# Substitutions in a minibinder against CooA-1

The target was the carbon monoxide oxidation system transcription regulator CooA-1 from Desulfosporosinus.

Target sequence: MNLNELRKIPLLRTLSDEQLEILQGNAQERDYKKNKRIFEPDSKDNFIMIVLEGQVRIYLAYPDGKEFTIAFLEQGDIYSSHSKTFAEAREVTKILAINAHAFHFFMLNNPTILISMVKALGDSLGNTLRIIENLAFLDIDKRLARFLLDAAKEKGVVGQEGTFINLGLSVEDIALAVGSSRQTASMLLNRWERDGVIRRNRKTVFLLDMLKLQELGGRTE

Starting binder sequence: SRERAMLSAKRDLLLWFMRIAKEMGNEELLDELARMADILIGFMRKRGYDDEADEFARQVAEIRS

Modelled complex:
Amino acid sequence: MNLNELRKIPLLRTLSDEQLEILQGNAQERDYKKNKRIFEPDSKDNFIMIVLEGQVRIYLAYPDGKEFTIAFLEQGDIYSSHSKTFAEAREVTKILAINAHAFHFFMLNNPTILISMVKALGDSLGNTLRIIENLAFLDIDKRLARFLLDAAKEKGVVGQEGTFINLGLSVEDIALAVGSSRQTASMLLNRWERDGVIRRNRKTVFLLDMLKLQELGGRTE
Amino acid sequence: SRERAMLSAKRDLLLWFMRIAKEMGNEELLDELARMADILIGFMRKRGYDDEADEFARQVAEIRS
């Protein structure tokens, strides 16, 4: 990997040409096919890994064959091979492997490396939390749809435009019932109202598109 | 779980960088990392990972002591 390619890596972007040349001499690009092992516990190959492309699973493995995943690393994430863990490529993956002693020495003598890594870590943290919230939102989507369909079955009144339900619940109450924040429940209900799936008035709900709600709530079958 | 594993990866990186910042005596950077750790701790608690959040908070405090 040449200096221009190294500088495209966000953690290394602000390094001088001299610093990049030293890293180039202590770094190696490595390619892994899907499911290929990258490192295992007690490996003699002690390196810092930066994920350039793909995804890496970090896990513990026990003699009985049981595995426990402790991390997924995405593009830009960094991890040490000197750990009591296994690492495997979840898809076709490319990494930059940097000699661990050289990298540690670099950070201690080059505060700009650490500052750059802190900024990249902040971005990575934000991305991770956003991904988790999006997944939780989809799960709440399904639970909220099922909640409304169950209420319709129990006390719905079928009318000309759809099914009327007197829930008697605030958005806060609905959020609690489906295991959601008030903000998330409110956003979903507002979206479905905008999309013509439901109509709300105070603590009542009118289900306008039963097929769409059934699709949302039944897709795990 | 995958969610727990994703959060643990960020925790481990934060702890590692905090230890380096402490070793360097770089208080400004240590404070920035601690703010990131507080965000992650709060998120872990919202997700119901209270034991993991408490342990992480204890480790952060230990590094800063």

All structures and binding outcomes here were computed, with no laboratory measurement behind them.

## Step 1: F17R

Computed against the starting design, F17R was strongly negative for binding. Phe17, on the binder's first helix, had rested against the target's Met117, Val118 and Leu121, and the arginine variant could not be placed reliably on the target. These nonpolar residues probably offered nothing to repay the cost of burying a charge. The starting design remained the current lead.

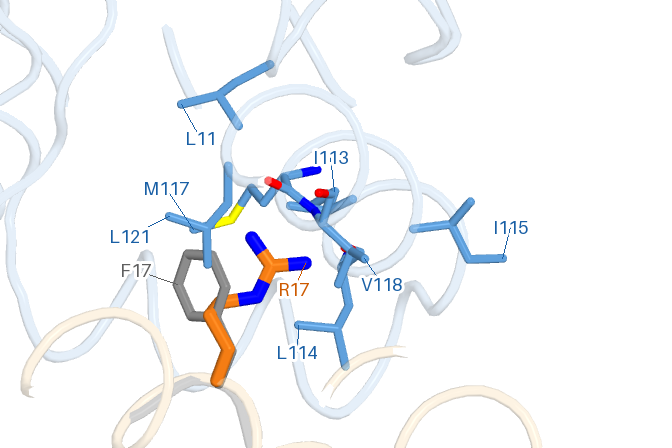
F17R beside target Met117, Val118 and Leu121, with the old side chain gray, the new one orange and target residues blue. Here and below, any dashes link polar atoms that lie close in one sampled model; the text counts only contacts that most of the models share.

## Step 2: W16I, E23M and M24W

Applied to the current lead, W16I, E23M and M24W were predicted to disfavor binding strongly. Along the first helix, Trp16 had covered target Ile48, Ile78 and Phe103, Glu23 had grazed target His104 and Leu108, and Met24 had met target Pro111 and Leu114. No dependable complex emerged. Lost bulk at position 16 or crowding at 24 could have been responsible, but neither was tested alone.

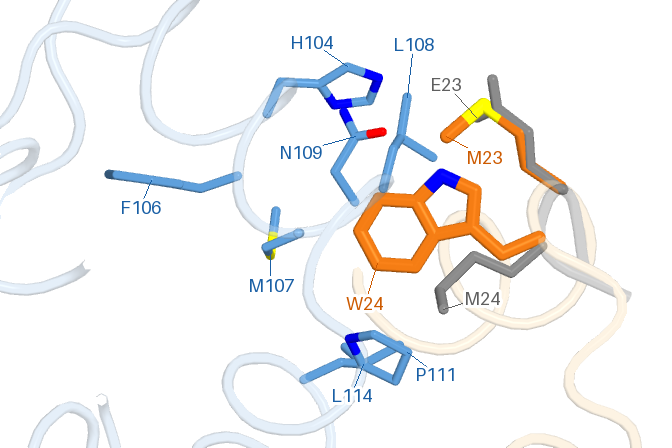
M24W and E23M near target His104, Leu108, Pro111 and Leu114.

## Step 3: K10N, L13V and M36L

What K10N, L13V and M36L did, basically, was sharply reduce predicted binding. The binder's Lys10 had formed a salt bridge with target Asp77 and a hydrogen bond with target Ser124. Leu13 had touched target Ile78 and Leu121, and Met36, on the second helix, target Val118 and Gly122. The variant's position was uncertain, though its shorter side chains may have fallen short of these partners.

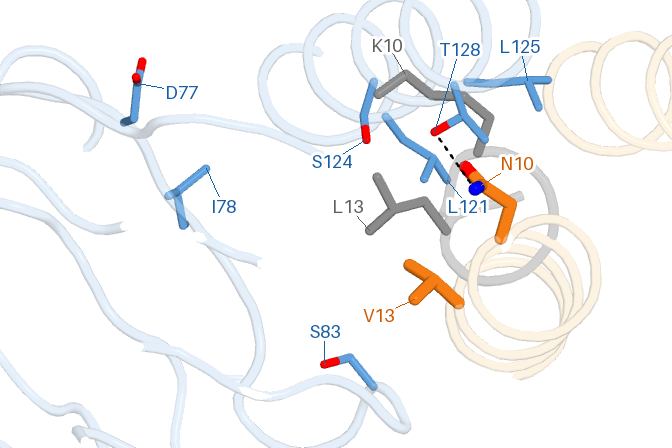
K10N and L13V with target Asp77, Ile78, Leu121 and Ser124.

## Step 4: K10L

The K10L substitution reduced predicted affinity for the target. Besides making polar contacts, Lys10 had lain along target Ser124, Leu125 and Thr128. Leucine could offer a hydrocarbon surface but had no polar tip, which probably mattered here, although no trustworthy bound structure was obtained to confirm it.

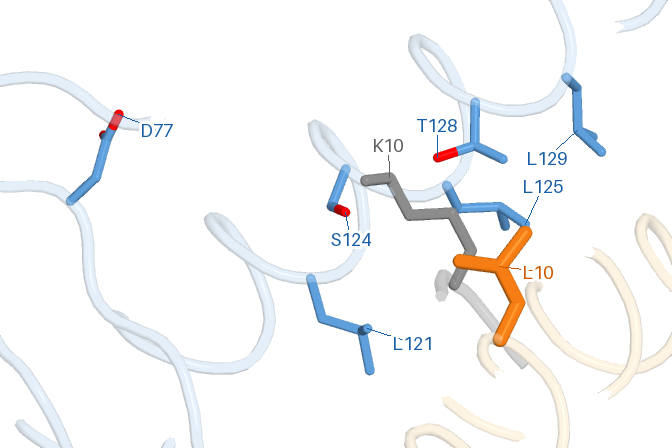
K10L among target Asp77, Ser124, Leu125 and Thr128.

## Step 5: M6K

If M6K went ahead, the current lead was expected to remain the better binder. Met6, early in the first helix, had leaned on target Thr128 and Ile132, whereas the lysine variant found no convincing placement. Both side chains are long and flexible, so the likely problem was a charge on a largely nonpolar patch.

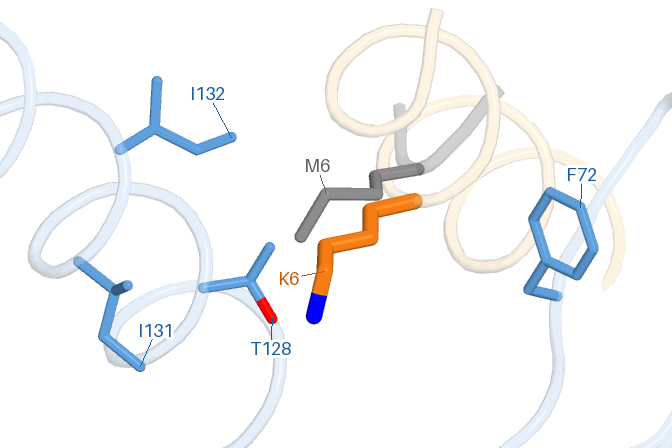
M6K next to target Phe72, Thr128, Ile131 and Ile132.

## Step 6: M36Y

Given M36Y, the model expected essentially unaltered binding. Tyrosine covered target Val118 and Gly122 just as methionine had, perhaps because glycine's lack of a side chain left room for a ring. Binder Met6 also picked up target Ile70, and binder Glu32 reached target Val118, without evident benefit. The substitution was not kept.

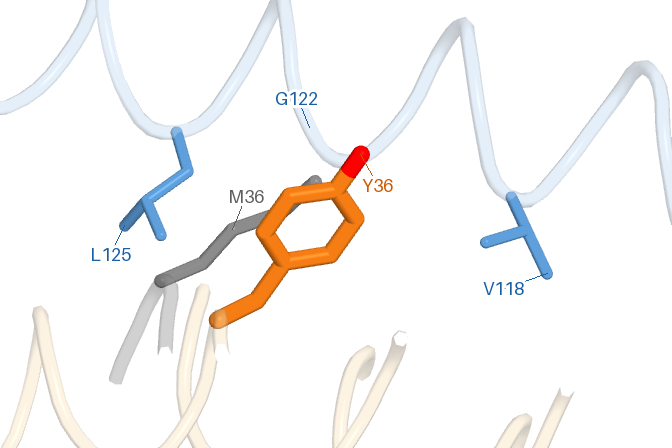
M36Y facing target Val118, Gly122 and Leu125.

## Step 7: A5E and W16E

Computed against the current lead, A5E with W16E was negative for binding. Ala5 had touched target Ala71, and Trp16 had sat against target Ile48, Ile78 and Phe103. The new contacts could not be assigned reliably. Replacing a large ring with a carboxylate on that hydrophobic surface was a plausible cause, but A5E may have contributed.

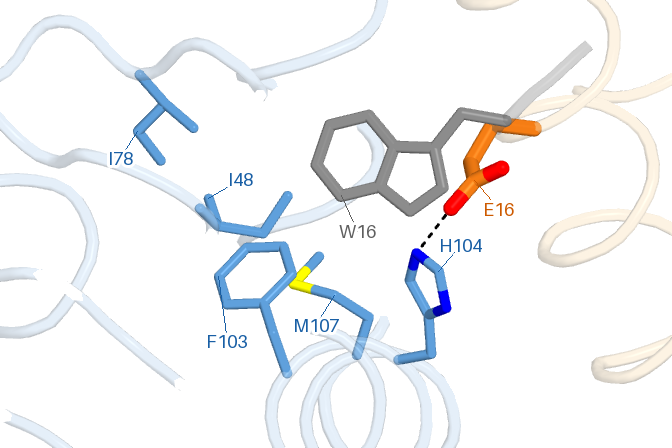
W16E with target Ile48, Ile78 and Phe103.

## Step 8: A5Y and F43V

Applied to the current lead, A5Y and F43V disfavored modelled binding. Binder position 5 exchanged target Ala71 for Tyr62. On the second helix, Phe43 had spanned target Leu129, Ile132 and Glu133, while valine reached only Leu129. Target Leu125 also lost binder Leu40 and gained binder Met36. The reduced coverage at position 43 may have outweighed anything the tyrosine added.

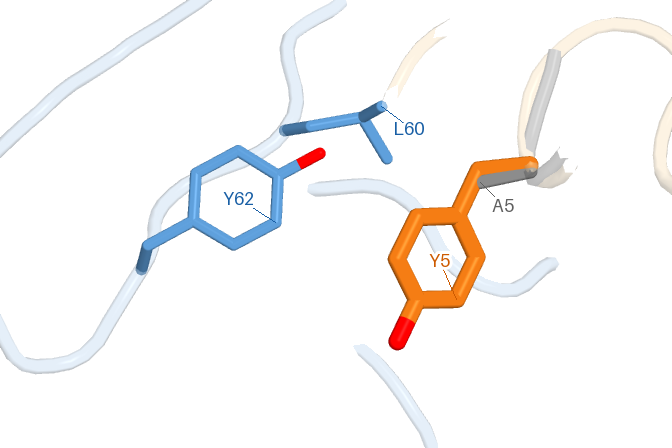
A5Y near target Leu60 and Tyr62.

## Step 9: M6V and F43V

What M6V and F43V did, in essence, was greatly reduce expected binding. Met6 and Phe43 had converged on target Ile132 from different helices, and with valine at both sites the binder had no well-defined position. Shortening them together probably left that end of the target helix poorly covered, although their separate shares were unknown.

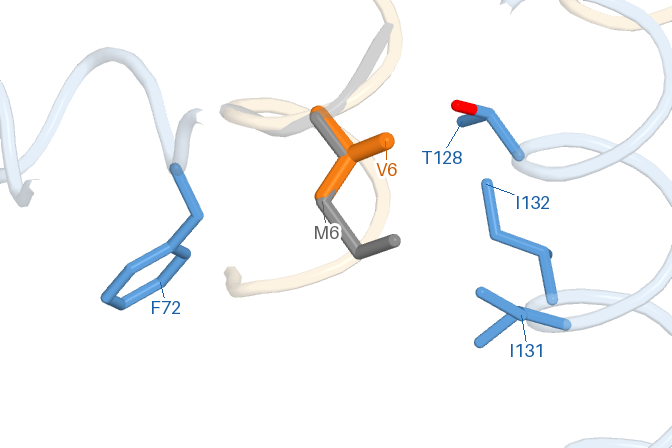
M6V beside target Thr128, Ile131 and Ile132.

## Step 10: F17L

The F17L substitution greatly enhanced predicted affinity for the target. Leucine retained phenylalanine's contacts with target Met117, Val118 and Leu121 and added Met107 and Leu114. Elsewhere, binder Ala9 settled against target Ser83 and Lys84, and binder Trp16 gained a hydrogen bond to target His104.

Taken with the arginine result, this suggested that the site suited a nonpolar side chain, and that one smaller than phenylalanine let the helix seat more snugly. The F17L variant became the current lead.

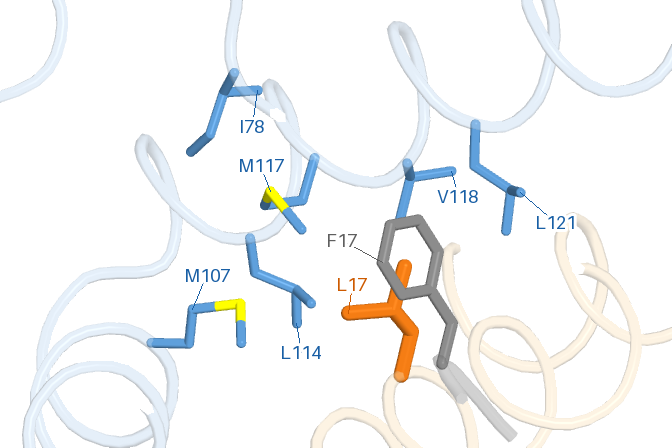
F17L among target Met107, Leu114, Met117, Val118 and Leu121.

## Step 11: A5Q and K10Q

If A5Q and K10Q went ahead, the current lead was predicted to be the better binder by far. Position 5 only brushed target Lys84, before and after. Gln10 kept the hydrogen bond to target Ser124 and the contact with Leu125, but lost lysine's packing against Ser124 and Thr128. The salt bridge to target Asp77 was already absent from the current lead. Lost packing or charge may have mattered, but the modest contact changes did not fully explain so large a drop.

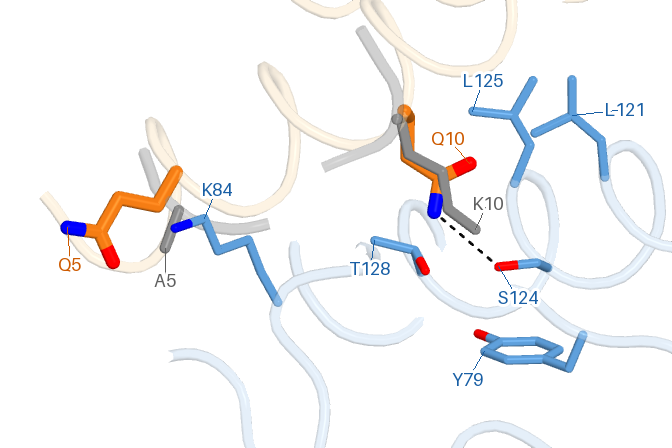
K10Q and A5Q with target Lys84, Ser124, Leu125 and Thr128.

## Step 12: E3M, L13S and F43L

Given E3M, L13S and F43L, the model expected severely diminished binding. Glu3 had contacted target Ile132, Leu13 target Leu121, and Phe43 target Leu129 and Ile132. No credible arrangement was found for the variant. A small polar serine facing Leu121 and the missing ring at position 43 were both reasonable suspects.

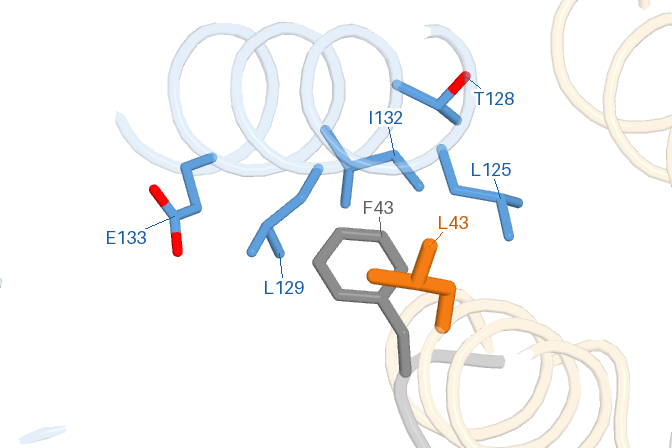
F43L near target Leu129, Ile132 and Glu133.

## Step 13: R2P, A9E and L29A

Computed against the current lead, the combination of R2P, A9E and L29A was positive for binding. Pro2 gave up arginine's hydrogen bond to the backbone of target Ala61, but stayed against Tyr62 and added Phe68. Proline is generally tolerated at the start of a helix. Where Ala9 had simply touched target Ser83 and Lys84, Glu9 formed hydrogen bonds with target Tyr79 and Ser83, whose hydroxyl groups are natural partners for a carboxylate.

On the second helix, Ala29 kept target Leu114 but let go of Ile115 and Val118. Leu114 also gained binder Asn26 and lost binder Ile20. The new hydrogen bonds may have helped, though no substitution could be credited alone. All three were carried forward.

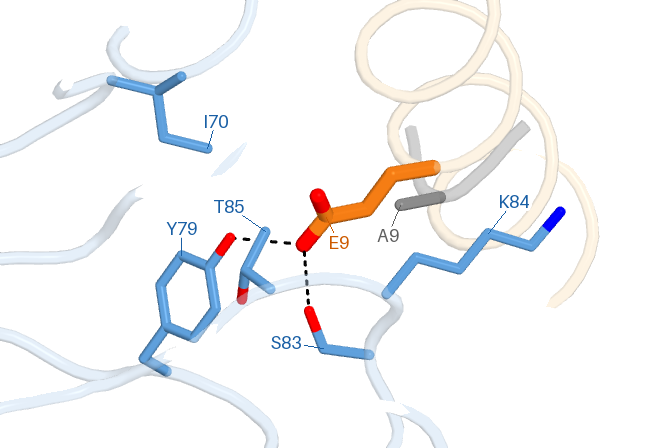
A9E facing target Tyr79, Ser83 and Lys84.

## Step 14: M6I, S8Q and W16A

Applied to the current lead, M6I, S8Q and W16A were predicted to disfavor binding. Met6 had reached target Leu60, Ile70, Thr128 and Ile132, of which isoleucine retained only Thr128. Ala16 lost tryptophan's contacts with target Ile48 and Met107 and its hydrogen bond to His104. Position 8 had no lasting target contact in either form.

Binder Glu9 gained a hydrogen bond to the backbone of target Lys84, but binder Lys10, Leu17 and Ile20 each lost some packing. The thinner interface probably explained the decline.

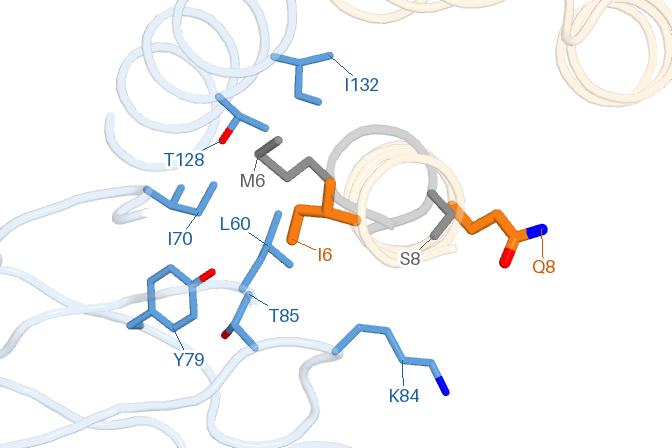
M6I and S8Q with target Leu60, Ile70, Lys84, Thr128 and Ile132.

## Step 15: A5I and M24A

What A5I and M24A did, basically, was boost predicted binding. Ile5 lay against target Lys84, whereas alanine had touched target Leu60. Ala24 kept target Leu108 but lost methionine's contacts with Pro111 and Leu114, and the hydrogen bond from binder Trp16 to target His104 disappeared. Isoleucine may have suited the hydrocarbon stem of Lys84, but the contacts did not readily explain the gain. Both substitutions joined the current lead.

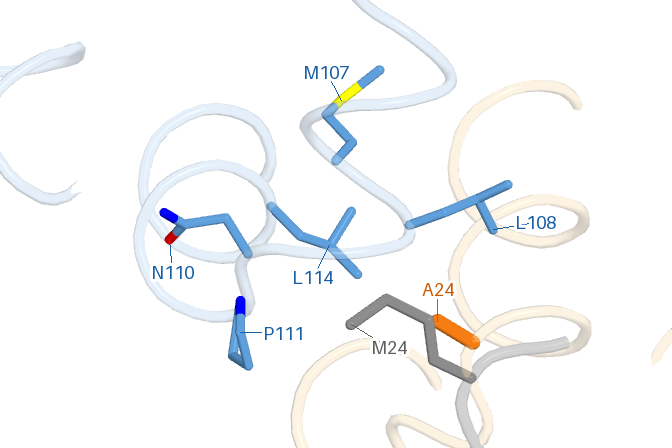
M24A beside target Leu108, Pro111 and Leu114.

## Step 16: M6S

The M6S substitution reduced computed affinity for the target. Met6 had nestled among target Phe68, Ile70, Thr128 and Ile132, while serine only skimmed Leu60 and Thr128. Binder Glu9 also lost its hydrogen bond to target Ser83. A need for both length and nonpolar character at position 6 would fit this result and the earlier lysine, valine and isoleucine variants.

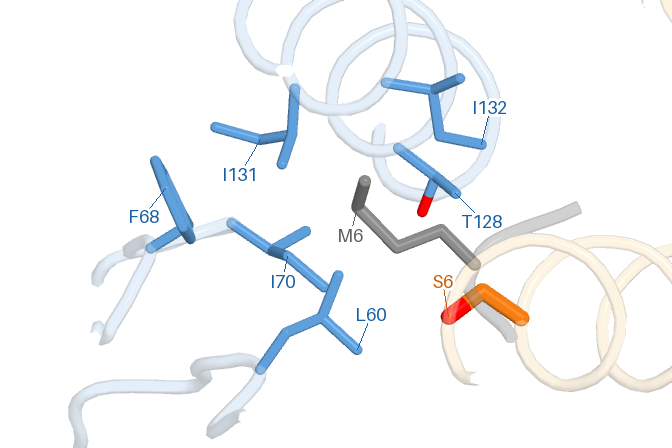
M6S among target Phe68, Ile70, Thr128 and Ile132.

## Step 17: E9R and E32D

If E9R and E32D went ahead, the current lead was expected to stay the better binder. Arg9 touched target Tyr79 and Ser83 and kept the hydrogen bond to Tyr79, but lost the one to Ser83. On the second helix, the shorter Asp32 scarcely reached target Val118, on which Glu32 had rested. Either loss could have mattered, and neither substitution was kept.

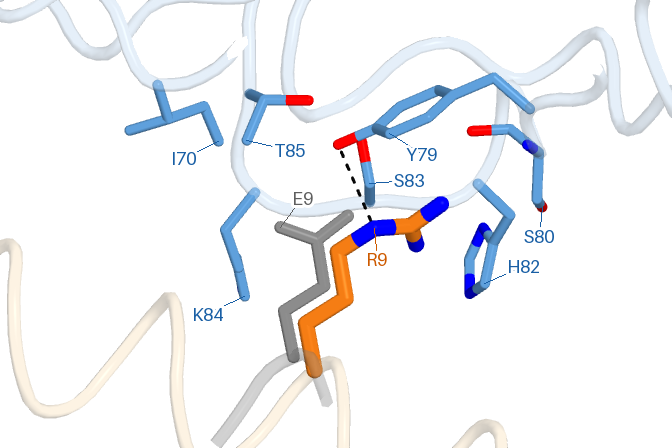
E9R near target Tyr79, Ser83 and Lys84.

## What this target wants from a binder

The best design came from step 15 and carried R2P, A5I, A9E, F17L, M24A and L29A. It was predicted to bind far better than the starting design, with a confidently modelled interface.

Final binder sequence: SPERIMLSEKRDLLLWLMRIAKEAGNEEALDELARMADILIGFMRKRGYDDEADEFARQVAEIRS

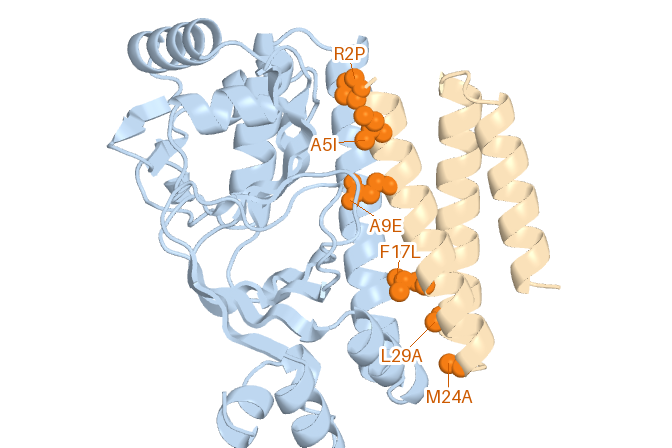
The whole final complex, with the target pale blue, the binder pale orange and side chains that differ from the start as orange spheres.

The predictions favored a mostly hydrophobic face along the target helix running from Leu114 to Ile132. Binder Leu13, Leu14 and Leu17 gathered around target Leu121, with binder Leu33, Met36, Leu40 and Phe43 alongside on the second helix. The clearest preferences were for leucine at position 17, a long nonpolar methionine at 6, and lysine at 10, which combined packing with a hydrogen bond to target Ser124. Position 36 accepted methionine or tyrosine.

Less certainly, because the evidence came from combined substitutions, the predictions favored keeping large aromatic side chains at 16 and 43 and placing glutamate at 9, opposite target Tyr79 and Ser83. The same caution applied to proline at 2, isoleucine at 5 and alanine at 24 and 29.

They argued against positive charge at binder positions 6 and 17, a short side chain at 6, and neutral replacements for Lys10. Fit appeared to count for more than bulk, since the largest predicted gain came from exchanging one hydrophobic side chain for a smaller one.